# Reading a minibinder against HypC, one edit at a time

Our target is the hydrogenase expression/formation protein HypC from Thermofilum, possibly one domain of it. HypC proteins are small chaperones that help assemble nickel-iron hydrogenases. Every structure and every outcome here is computed, and only experiments could confirm the binding effects.

Target sequence: MCWGTLAVVLEVSEDGFTAKVDYGDGIAREVILGIGSERIERGDVVIVHAGVIVSKITREGVLEQINFLKEILGEEADEASLVKAYQAVLELAERISSS

The site mixes several surfaces. Target strands offer T18, E30, V31 and I32, with H49 and V52 further along. Loops add D15, F17, Y23, G34, I35, A50 and G51. A helical patch supplies L73, S81 and L82, close to the loop residue W3. So the binder meets greasy surface, a few charges and some exposed backbone.

The binder is an 83-residue helical minibinder.

Starting binder: GGPESEEEYRREFVKEHPKIMKKVEKIIRKGVKEGKSKEEIAKLIEEDEDFKKYVDRFGEYVEKYVKPELDNLIEFIMRLLNQ

A model of the two together, with the target as the first chain:
């Protein structure tokens, strides 16, 4: 399991070395594209590991990570801030893809 | 110099990043097990000799891209392990 957080890609720099992402909190942060990053574009959900994008993740993959967190956290999972953050990332990605 | 030097620097950073983060995560896990605060754990990371070398080697990238995310990583691991 990657220890990074989920984020939505807002834009990729012209030189392709950095991207601006949103962790679901409305704040754009600049991160570096890592070795495992293929084509990354606005609307993609990515896994960020301490400032570096390490992979792209599908909607199904996000749901699997949410389920994993719920199994670890048990009955309090729906109130957990990390679960809410992952859900917010998924919702943001869907809004950007719908536009 | 030029674009090839910068590209080499970026490639080296991306290659070394996961290696040092394994050690950083180990430091965080140990600190949480010992009951240390987030601030104490951050200090242990900063004082680590391998992390210092990483900062010396890649300073500008570490300051701009890695350090702003370290607090989030510490908090994430603390929440997972303290539950």
């Amino acid at each position: 399991m990657c220890w990074g957080t989920l984020a939505v890609v807002l834009e990729v720099s012209e030189d392709g070395f950095t991207a601006k992402v949103d962790y679901g909190d409305g704040i754009a942060r600049e991160v570096i594209l890592g070795i495992g990053s293929e084509r990354i574009e606005r609307g993609d959900v990515v896994i960020v590991h301490a400032g570096v994008i390490v992979s792209k993740i599908t909607r199904e993959g996000v749901l699997e990570q949410i389920n994993f967190l719920k199994e670890i956290l048990g009955e309090e999972a729906d109130e957990a801030s990390l679960v809410k953050a992952y859900q917010a990332v998924l919702e943001l990605a869907e809004r950007i893809s719908s536009s | 110099g030029g674009p090839e030097s910068e590209e080499e620097y970026r490639r080296e950073f991306v290659k070394e990043h996961p290696k040092i983060m394994k050690k950083v995560e180990k430091i965080i896990r140990k600190g949480v097990k010992e009951g240390k605060s987030k601030e104490e754990i951050a200090k242990l990371i900063e004082e680590d000799e391998d992390f210092k070398k990483y900062v010396d080697r890649f300073g500008e990238y570490v300051e701009k891209y890695v350090k702003p995310e370290l607090d989030n990583l510490i908090e994430f691991i603390m929440r997972l392990l303290n539950q």

Two of its helices do the work. On helix 1, R10 forms a salt bridge with target D15, F13 sits against I32 and V52, and H17 hydrogen-bonds to the backbone of H49. On helix 4, Y65 covers E30, V31 and I32, E69 hydrogen-bonds to Y23, and F76 and R79 reach the W3, S81 and L82 end. Each mutant below is compared with the best design so far.

## Y65E

We begin in the middle of helix 4. Y65 lays its aromatic ring over target E30, V31 and I32, and the edit puts a glutamate there.

The result is a large predicted loss, and the starting design stays the best so far. The model no longer settles on a way to dock the mutant, so there are no new contacts to read. A plausible reason is that a charged side chain is a poor substitute for an aromatic one against V31 and I32.

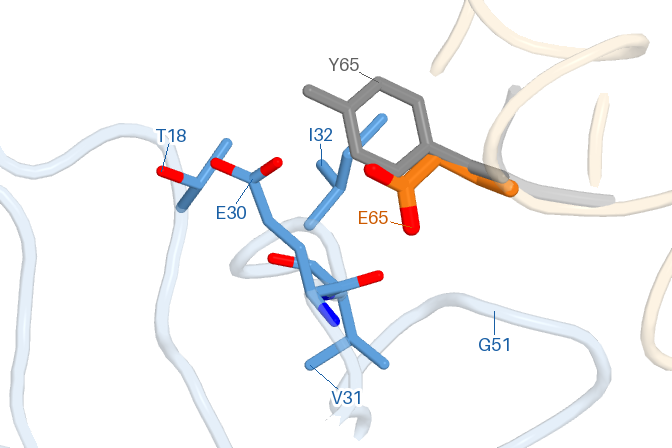
Binder edit Y65E, with the old side chain gray, the new one orange and target residues T18, E30, V31, I32 and G51 blue, laid onto the earlier design's pose. In every panel, a dashed line is a polar contact in that particular model; the text counts only contacts that most of the models share.

## R10L

Now helix 1. R10 pairs with target D15 and also rests on F17. Leucine keeps some bulk but drops the charge.

This mutant shows a predicted loss, so R10 stays. Again the docking is uncertain. Leucine could still touch F17, but it cannot form a salt bridge with D15, which probably matters here.

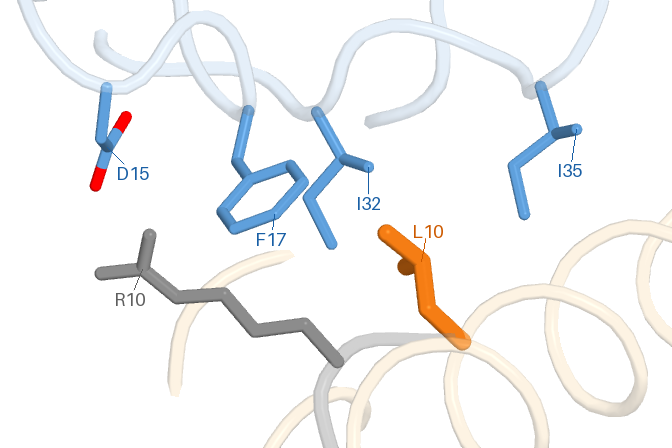
Binder edit R10L, shown with target residues D15, F17, I32 and I35.

## F13R + K15M + Y65S

Three edits arrive together. F13 packs against target I32 and V52, K15 only grazes I35, and Y65 covers E30, V31 and I32. They become arginine, methionine and serine.

The trio brings a large predicted loss and is set aside. No reliable pose emerges. Two aromatic side chains vanish from a greasy part of the site, which may well be the problem, but the trial cannot divide the blame among the three edits.

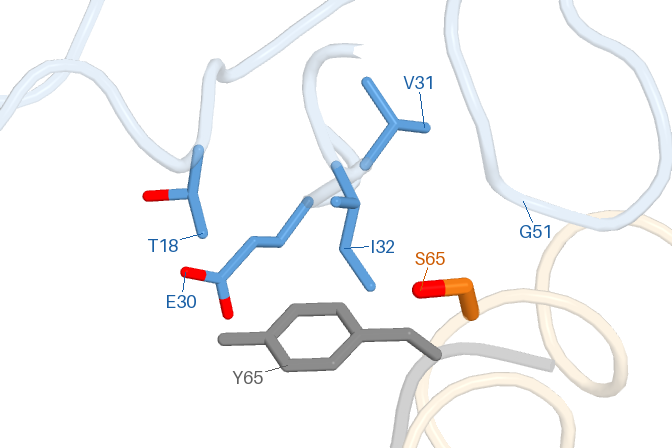
The Y65S edit from the triple mutant, shown with target residues T18, E30, V31, I32 and G51.

## E69D

One turn along from Y65, E69 hydrogen-bonds to target Y23 and touches A50. Aspartate keeps the negative charge on a side chain that is shorter by one carbon.

Here we see a predicted gain, and D69 is carried forward. D69 keeps the hydrogen bond to Y23 and adds one to the backbone of G51, which it now also touches. Elsewhere, V14 loses its contact with I35 and K64 its salt bridge with E30. The shorter acid probably suits this close-fitting spot of tyrosine and backbone better.

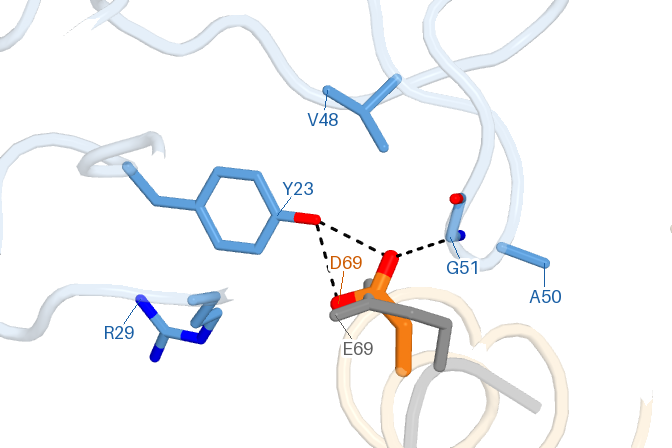
Binder edit E69D, shown with target residues Y23, R29, V48, A50 and G51.

## R29K + Y65R + D69A

Another three edits at once. R29 lies at the edge, brushing target I72 and L73. Y65 now reaches T18 as well as E30, V31 and I32, and D69 holds Y23 and the G51 backbone. The replacements are lysine, arginine and alanine.

The computed outcome is a large loss, and the best design so far is unchanged. The docking falls into doubt. Alanine cannot make D69's side-chain hydrogen bonds, and arginine lacks tyrosine's ring; either could contribute, and the trial does not separate them.

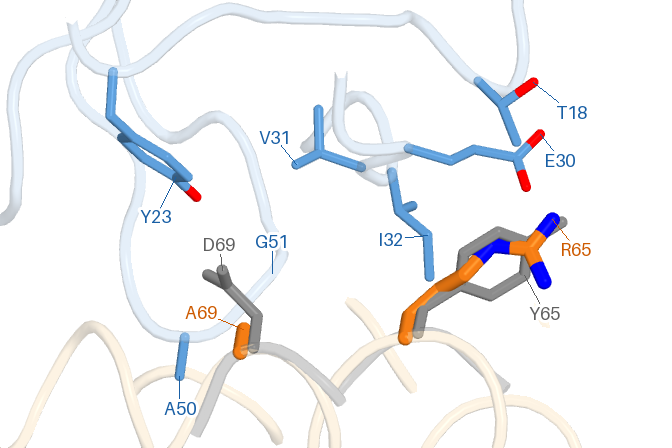
The Y65R and D69A edits from the triple mutant, shown with target residues T18, Y23, E30, V31, I32, A50 and G51.

## L70M

L70, next to D69 on helix 4, makes only a light contact with target A50. Methionine is a similar-sized, flexible, greasy replacement.

Nothing much changes in the prediction, and L70 is kept. M70 makes the same light contact with A50, while V14 regains I35. Swapping one greasy side chain for another at so slight a contact would be expected to matter little.

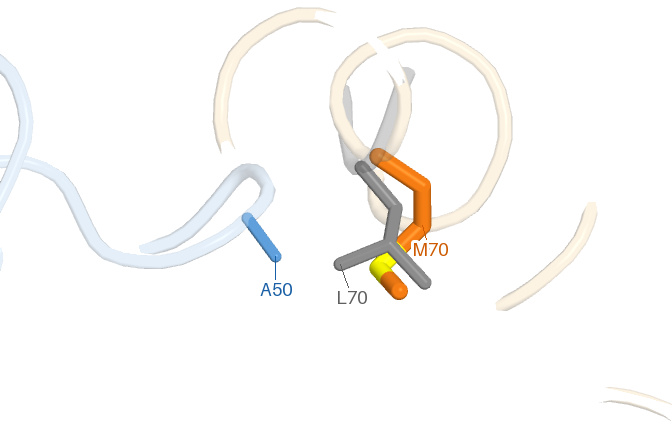
Binder edit L70M, shown with target residue A50.

## D69S

Back to position 69, this time alone. D69 bonds to target Y23 and to the backbone of G51, and packs on Y23, A50 and G51. Serine is small and can still hydrogen-bond, but carries no charge.

It suffers a large predicted loss, and D69 remains. The model finds no dependable pose. Since serine is polar too, polarity alone seems insufficient; the acid's negative charge, or its reach, is probably needed.

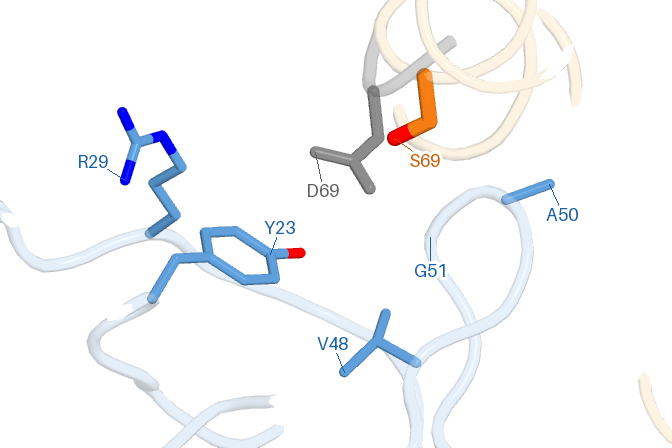
Binder edit D69S, shown with target residues Y23, R29, V48, A50 and G51.

## K22W

K22 on helix 1 has no lasting contact with the target. Tryptophan puts a large aromatic group in its place.

The prediction hardly moves, and K22 stays. W22 finds only a faint contact with target M1, and V14 touches I35 again. A big side chain gains little when there is so little target surface within reach.

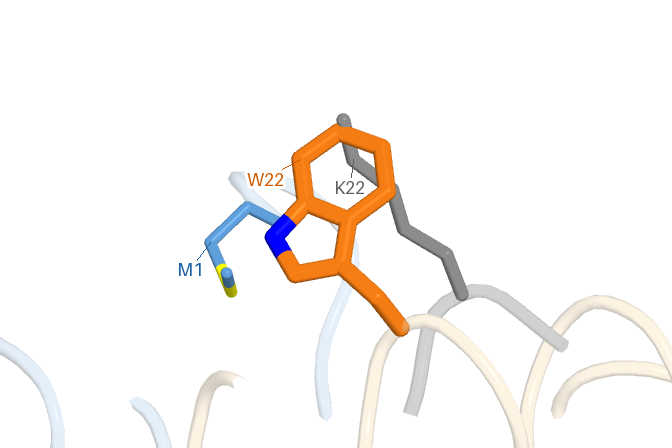
Binder edit K22W, shown with target residue M1.

## H17Y + P18L + Y61V

This mutant changes helix 1 and helix 4 together. H17 hydrogen-bonds to the backbone of target H49 and packs on A50 and V52. P18 touches nothing steadily. Y61 packs on F17 and I32.

A large loss is predicted, so all three original residues stay. The pose becomes unreliable. Valine gives up Y61's aromatic ring and tyrosine may not replace H17's hydrogen bond, but with three edits combined, neither can be singled out.

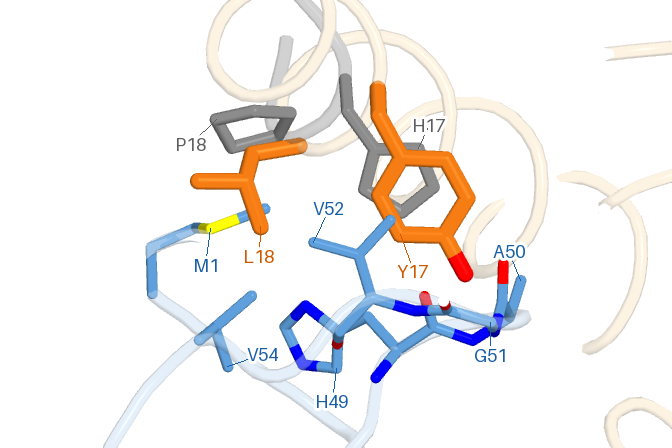
The H17Y and P18L edits from the triple mutant, shown with target residues M1, H49, A50, G51, V52 and V54, laid onto the earlier design's pose.

## M21Y

One turn after H17, M21 packs on target A50. Tyrosine offers a ring and a hydroxyl in place of a flexible chain.

This time the predicted gain is large, and Y21 joins the best design so far. The new side chain covers both H49 and A50. Around it, V14 meets I35 and H17 gains a hydrogen bond to the backbone of A50. The broader aromatic surface probably helps, though the hydroxyl might contribute too.

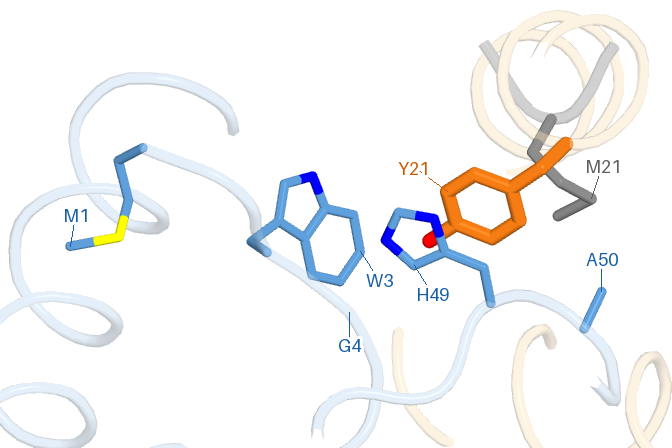
Binder edit M21Y, shown with target residues M1, W3, G4, H49 and A50.

## A42M

A42 sits on helix 2, away from the target. Methionine is much larger.

The mutant takes a predicted loss and is dropped. M42 still touches no target residue, yet contacts shift elsewhere: V66 and L70 now pack on A50, and D69 gains a hydrogen bond to the A50 backbone, while Y21 loses its packing there and H17 its own hydrogen bond to that backbone. The added bulk may disturb the binder itself, but the contacts do not establish that.

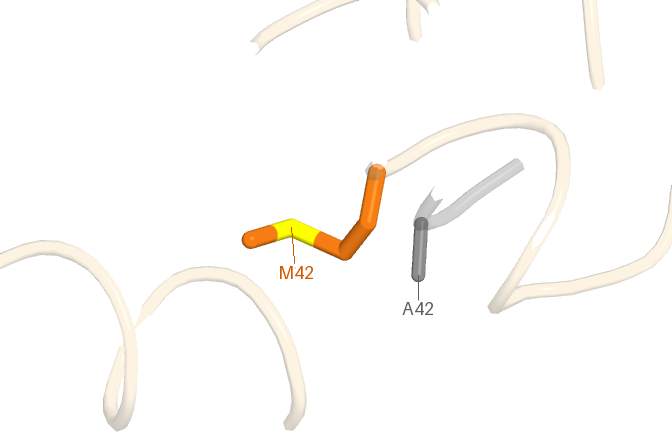
Binder edit A42M, with no target residue close enough to be drawn.

## R10D

Position 10 returns. In the current model R10 packs on target F17, and D15 lies nearby. Aspartate reverses the charge.

A predicted loss follows, and R10 is retained. D10 still packs on F17, so that contact is not enough to rescue it. The likely trouble is a negative charge placed near the target's own D15, where a positive one suits better.

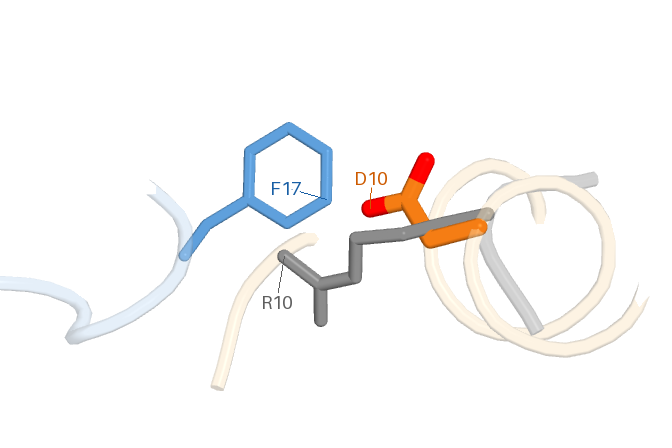
Binder edit R10D, shown with target residue F17.

## I20V + K64Y + L73V

Three edits again. I20 makes no steady target contact, K64 just reaches target E30, and L73 lightly touches T5. Valine, tyrosine and valine replace them.

The combination earns a predicted gain, and all three edits are carried forward. Y64 hydrogen-bonds to E30, V73 packs on A50, and E7 picks up F17. In exchange, H17 loses packing on H49 and F76 loses Y86. The new hydrogen bond and packing may help, but the credit belongs to the set, not to any one member.

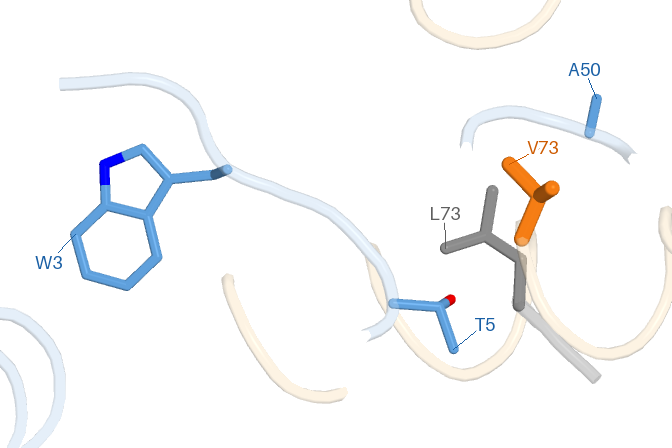
The L73V edit from the triple mutant, shown with target residues W3, T5 and A50.

## V73I

V73 now packs on target A50. Isoleucine adds a single carbon.

That small edit draws a large predicted loss, and V73 stays. Oddly, I73 packs on both H49 and A50, and H17 and Q83 gain contacts too; only N72 loses one, with Y23. The extra bulk may fit poorly, but the contact list does not explain a drop of this size.

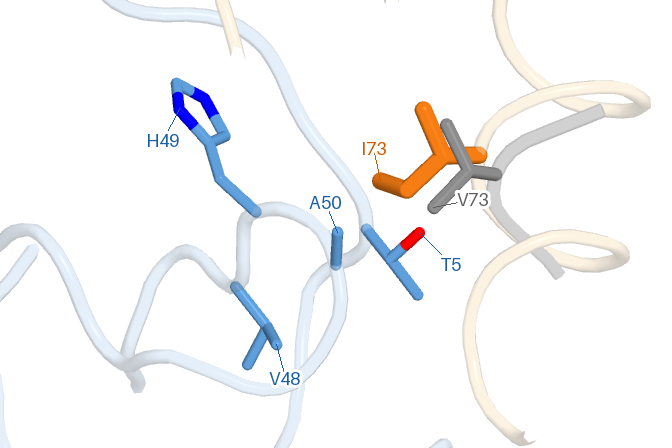
Binder edit V73I, shown with target residues T5, V48, H49 and A50.

## R79Y

Near the end of helix 4, R79 hydrogen-bonds to target S81 and packs on S81 and L82. Tyrosine is aromatic and uncharged.

The model forecasts a large loss, so R79 holds its place. Y79 only skims L73 and S81, and the hydrogen bond is gone. N72 also loses Y23, while H17 regains H49. Arginine's long, polar side chain probably suits this patch better than a ring.

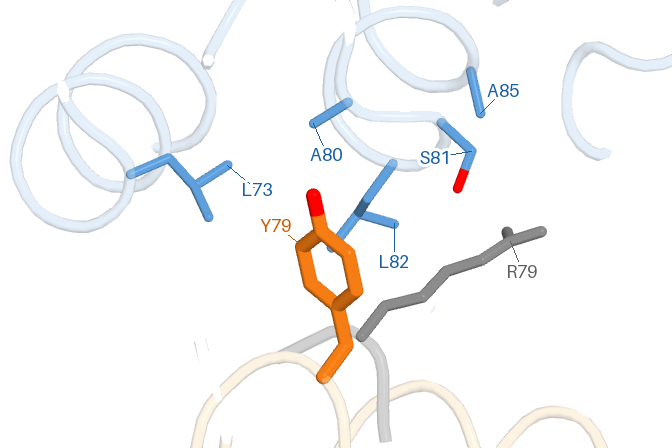
Binder edit R79Y, shown with target residues L73, A80, S81, L82 and A85.

## Y65Q

Y65 covers target T18, E30, V31 and I32. Glutamine is polar like tyrosine's hydroxyl, but has neither ring nor charge.

It meets a large predicted loss, and Y65 stays. No trustworthy pose appears. Because glutamine is neutral, charge cannot be the whole story at this position; the missing aromatic surface is the likelier cause.

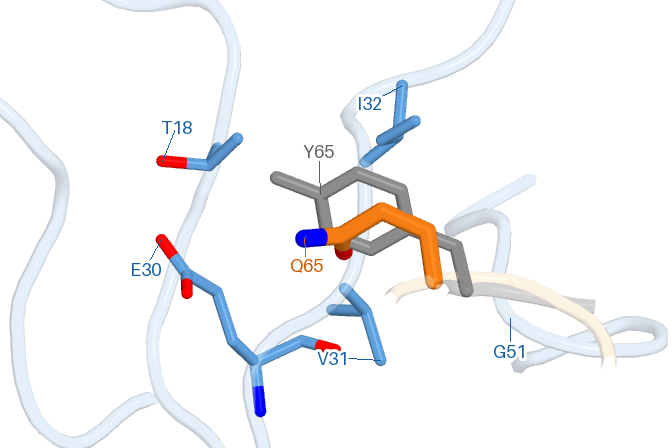
Binder edit Y65Q, shown with target residues T18, E30, V31, I32 and G51, laid onto the earlier design's pose.

## Y21F

Y21 packs on target H49 and A50. Phenylalanine keeps the ring and removes only the hydroxyl.

The predicted loss is large, and Y21 is kept. F21 holds A50 but not H49. Nearby, D69 trades its hydrogen bond with Y23 for one to the A50 backbone, H17 leaves A50, and E7 leaves F17, though Y61 gains F17. The hydroxyl seems to matter, yet no hydrogen bond from Y21 is seen in the model, so its exact role stays open.

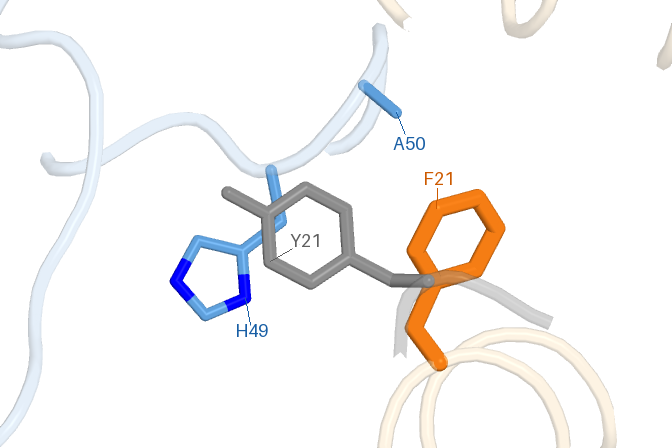
Binder edit Y21F, shown with target residues H49 and A50.

## The design that stands

The overall best carries E69D, M21Y, I20V, K64Y and L73V, and is predicted to bind far better than the start.

Final binder: GGPESEEEYRREFVKEHPKVYKKVEKIIRKGVKEGKSKEEIAKLIEEDEDFKKYVDRFGEYVEYYVKPDLDNVIEFIMRLLNQ

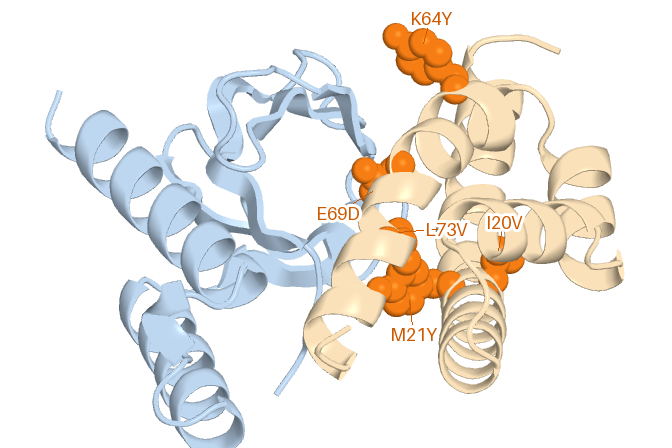
The whole final complex, with the target pale blue, the binder pale orange and the side chains that differ from the start as orange spheres.

## What this target wants from a binder

The predictions favor two helices, each with a distinct job. On helix 4, position 65 wants an aromatic side chain over T18, E30, V31 and I32: glutamate and glutamine both lose there alone, and serine and arginine lose in company. Position 69 wants a short acid facing Y23 and the G51 backbone. Glutamate serves, aspartate does better, and serine does not; alanine appears only in a losing combination.

On helix 1, position 10 wants a positive charge near D15, since both leucine and aspartate lose. Position 21 wants tyrosine specifically, because methionine and phenylalanine both do worse beside H49 and A50. Further along helix 4, R79 is favored over tyrosine at S81 and L82.

Some lessons are softer. Valine at 73 is preferred to isoleucine, but its advantage over leucine comes bundled with I20V and K64Y. Tyrosine at 64, near E30, carries the same doubt. F13, H17 and Y61 look useful from their contacts, but were changed only in groups.

What to avoid is clearer: stripping the ring from position 65, losing the acid at 69, or putting negative charge next to D15. Extra bulk is no sure route to improvement either. It does little at position 22, and it is predicted to hurt at 42, away from the target. A longer contact list is not proof of a better binder, as V73I shows.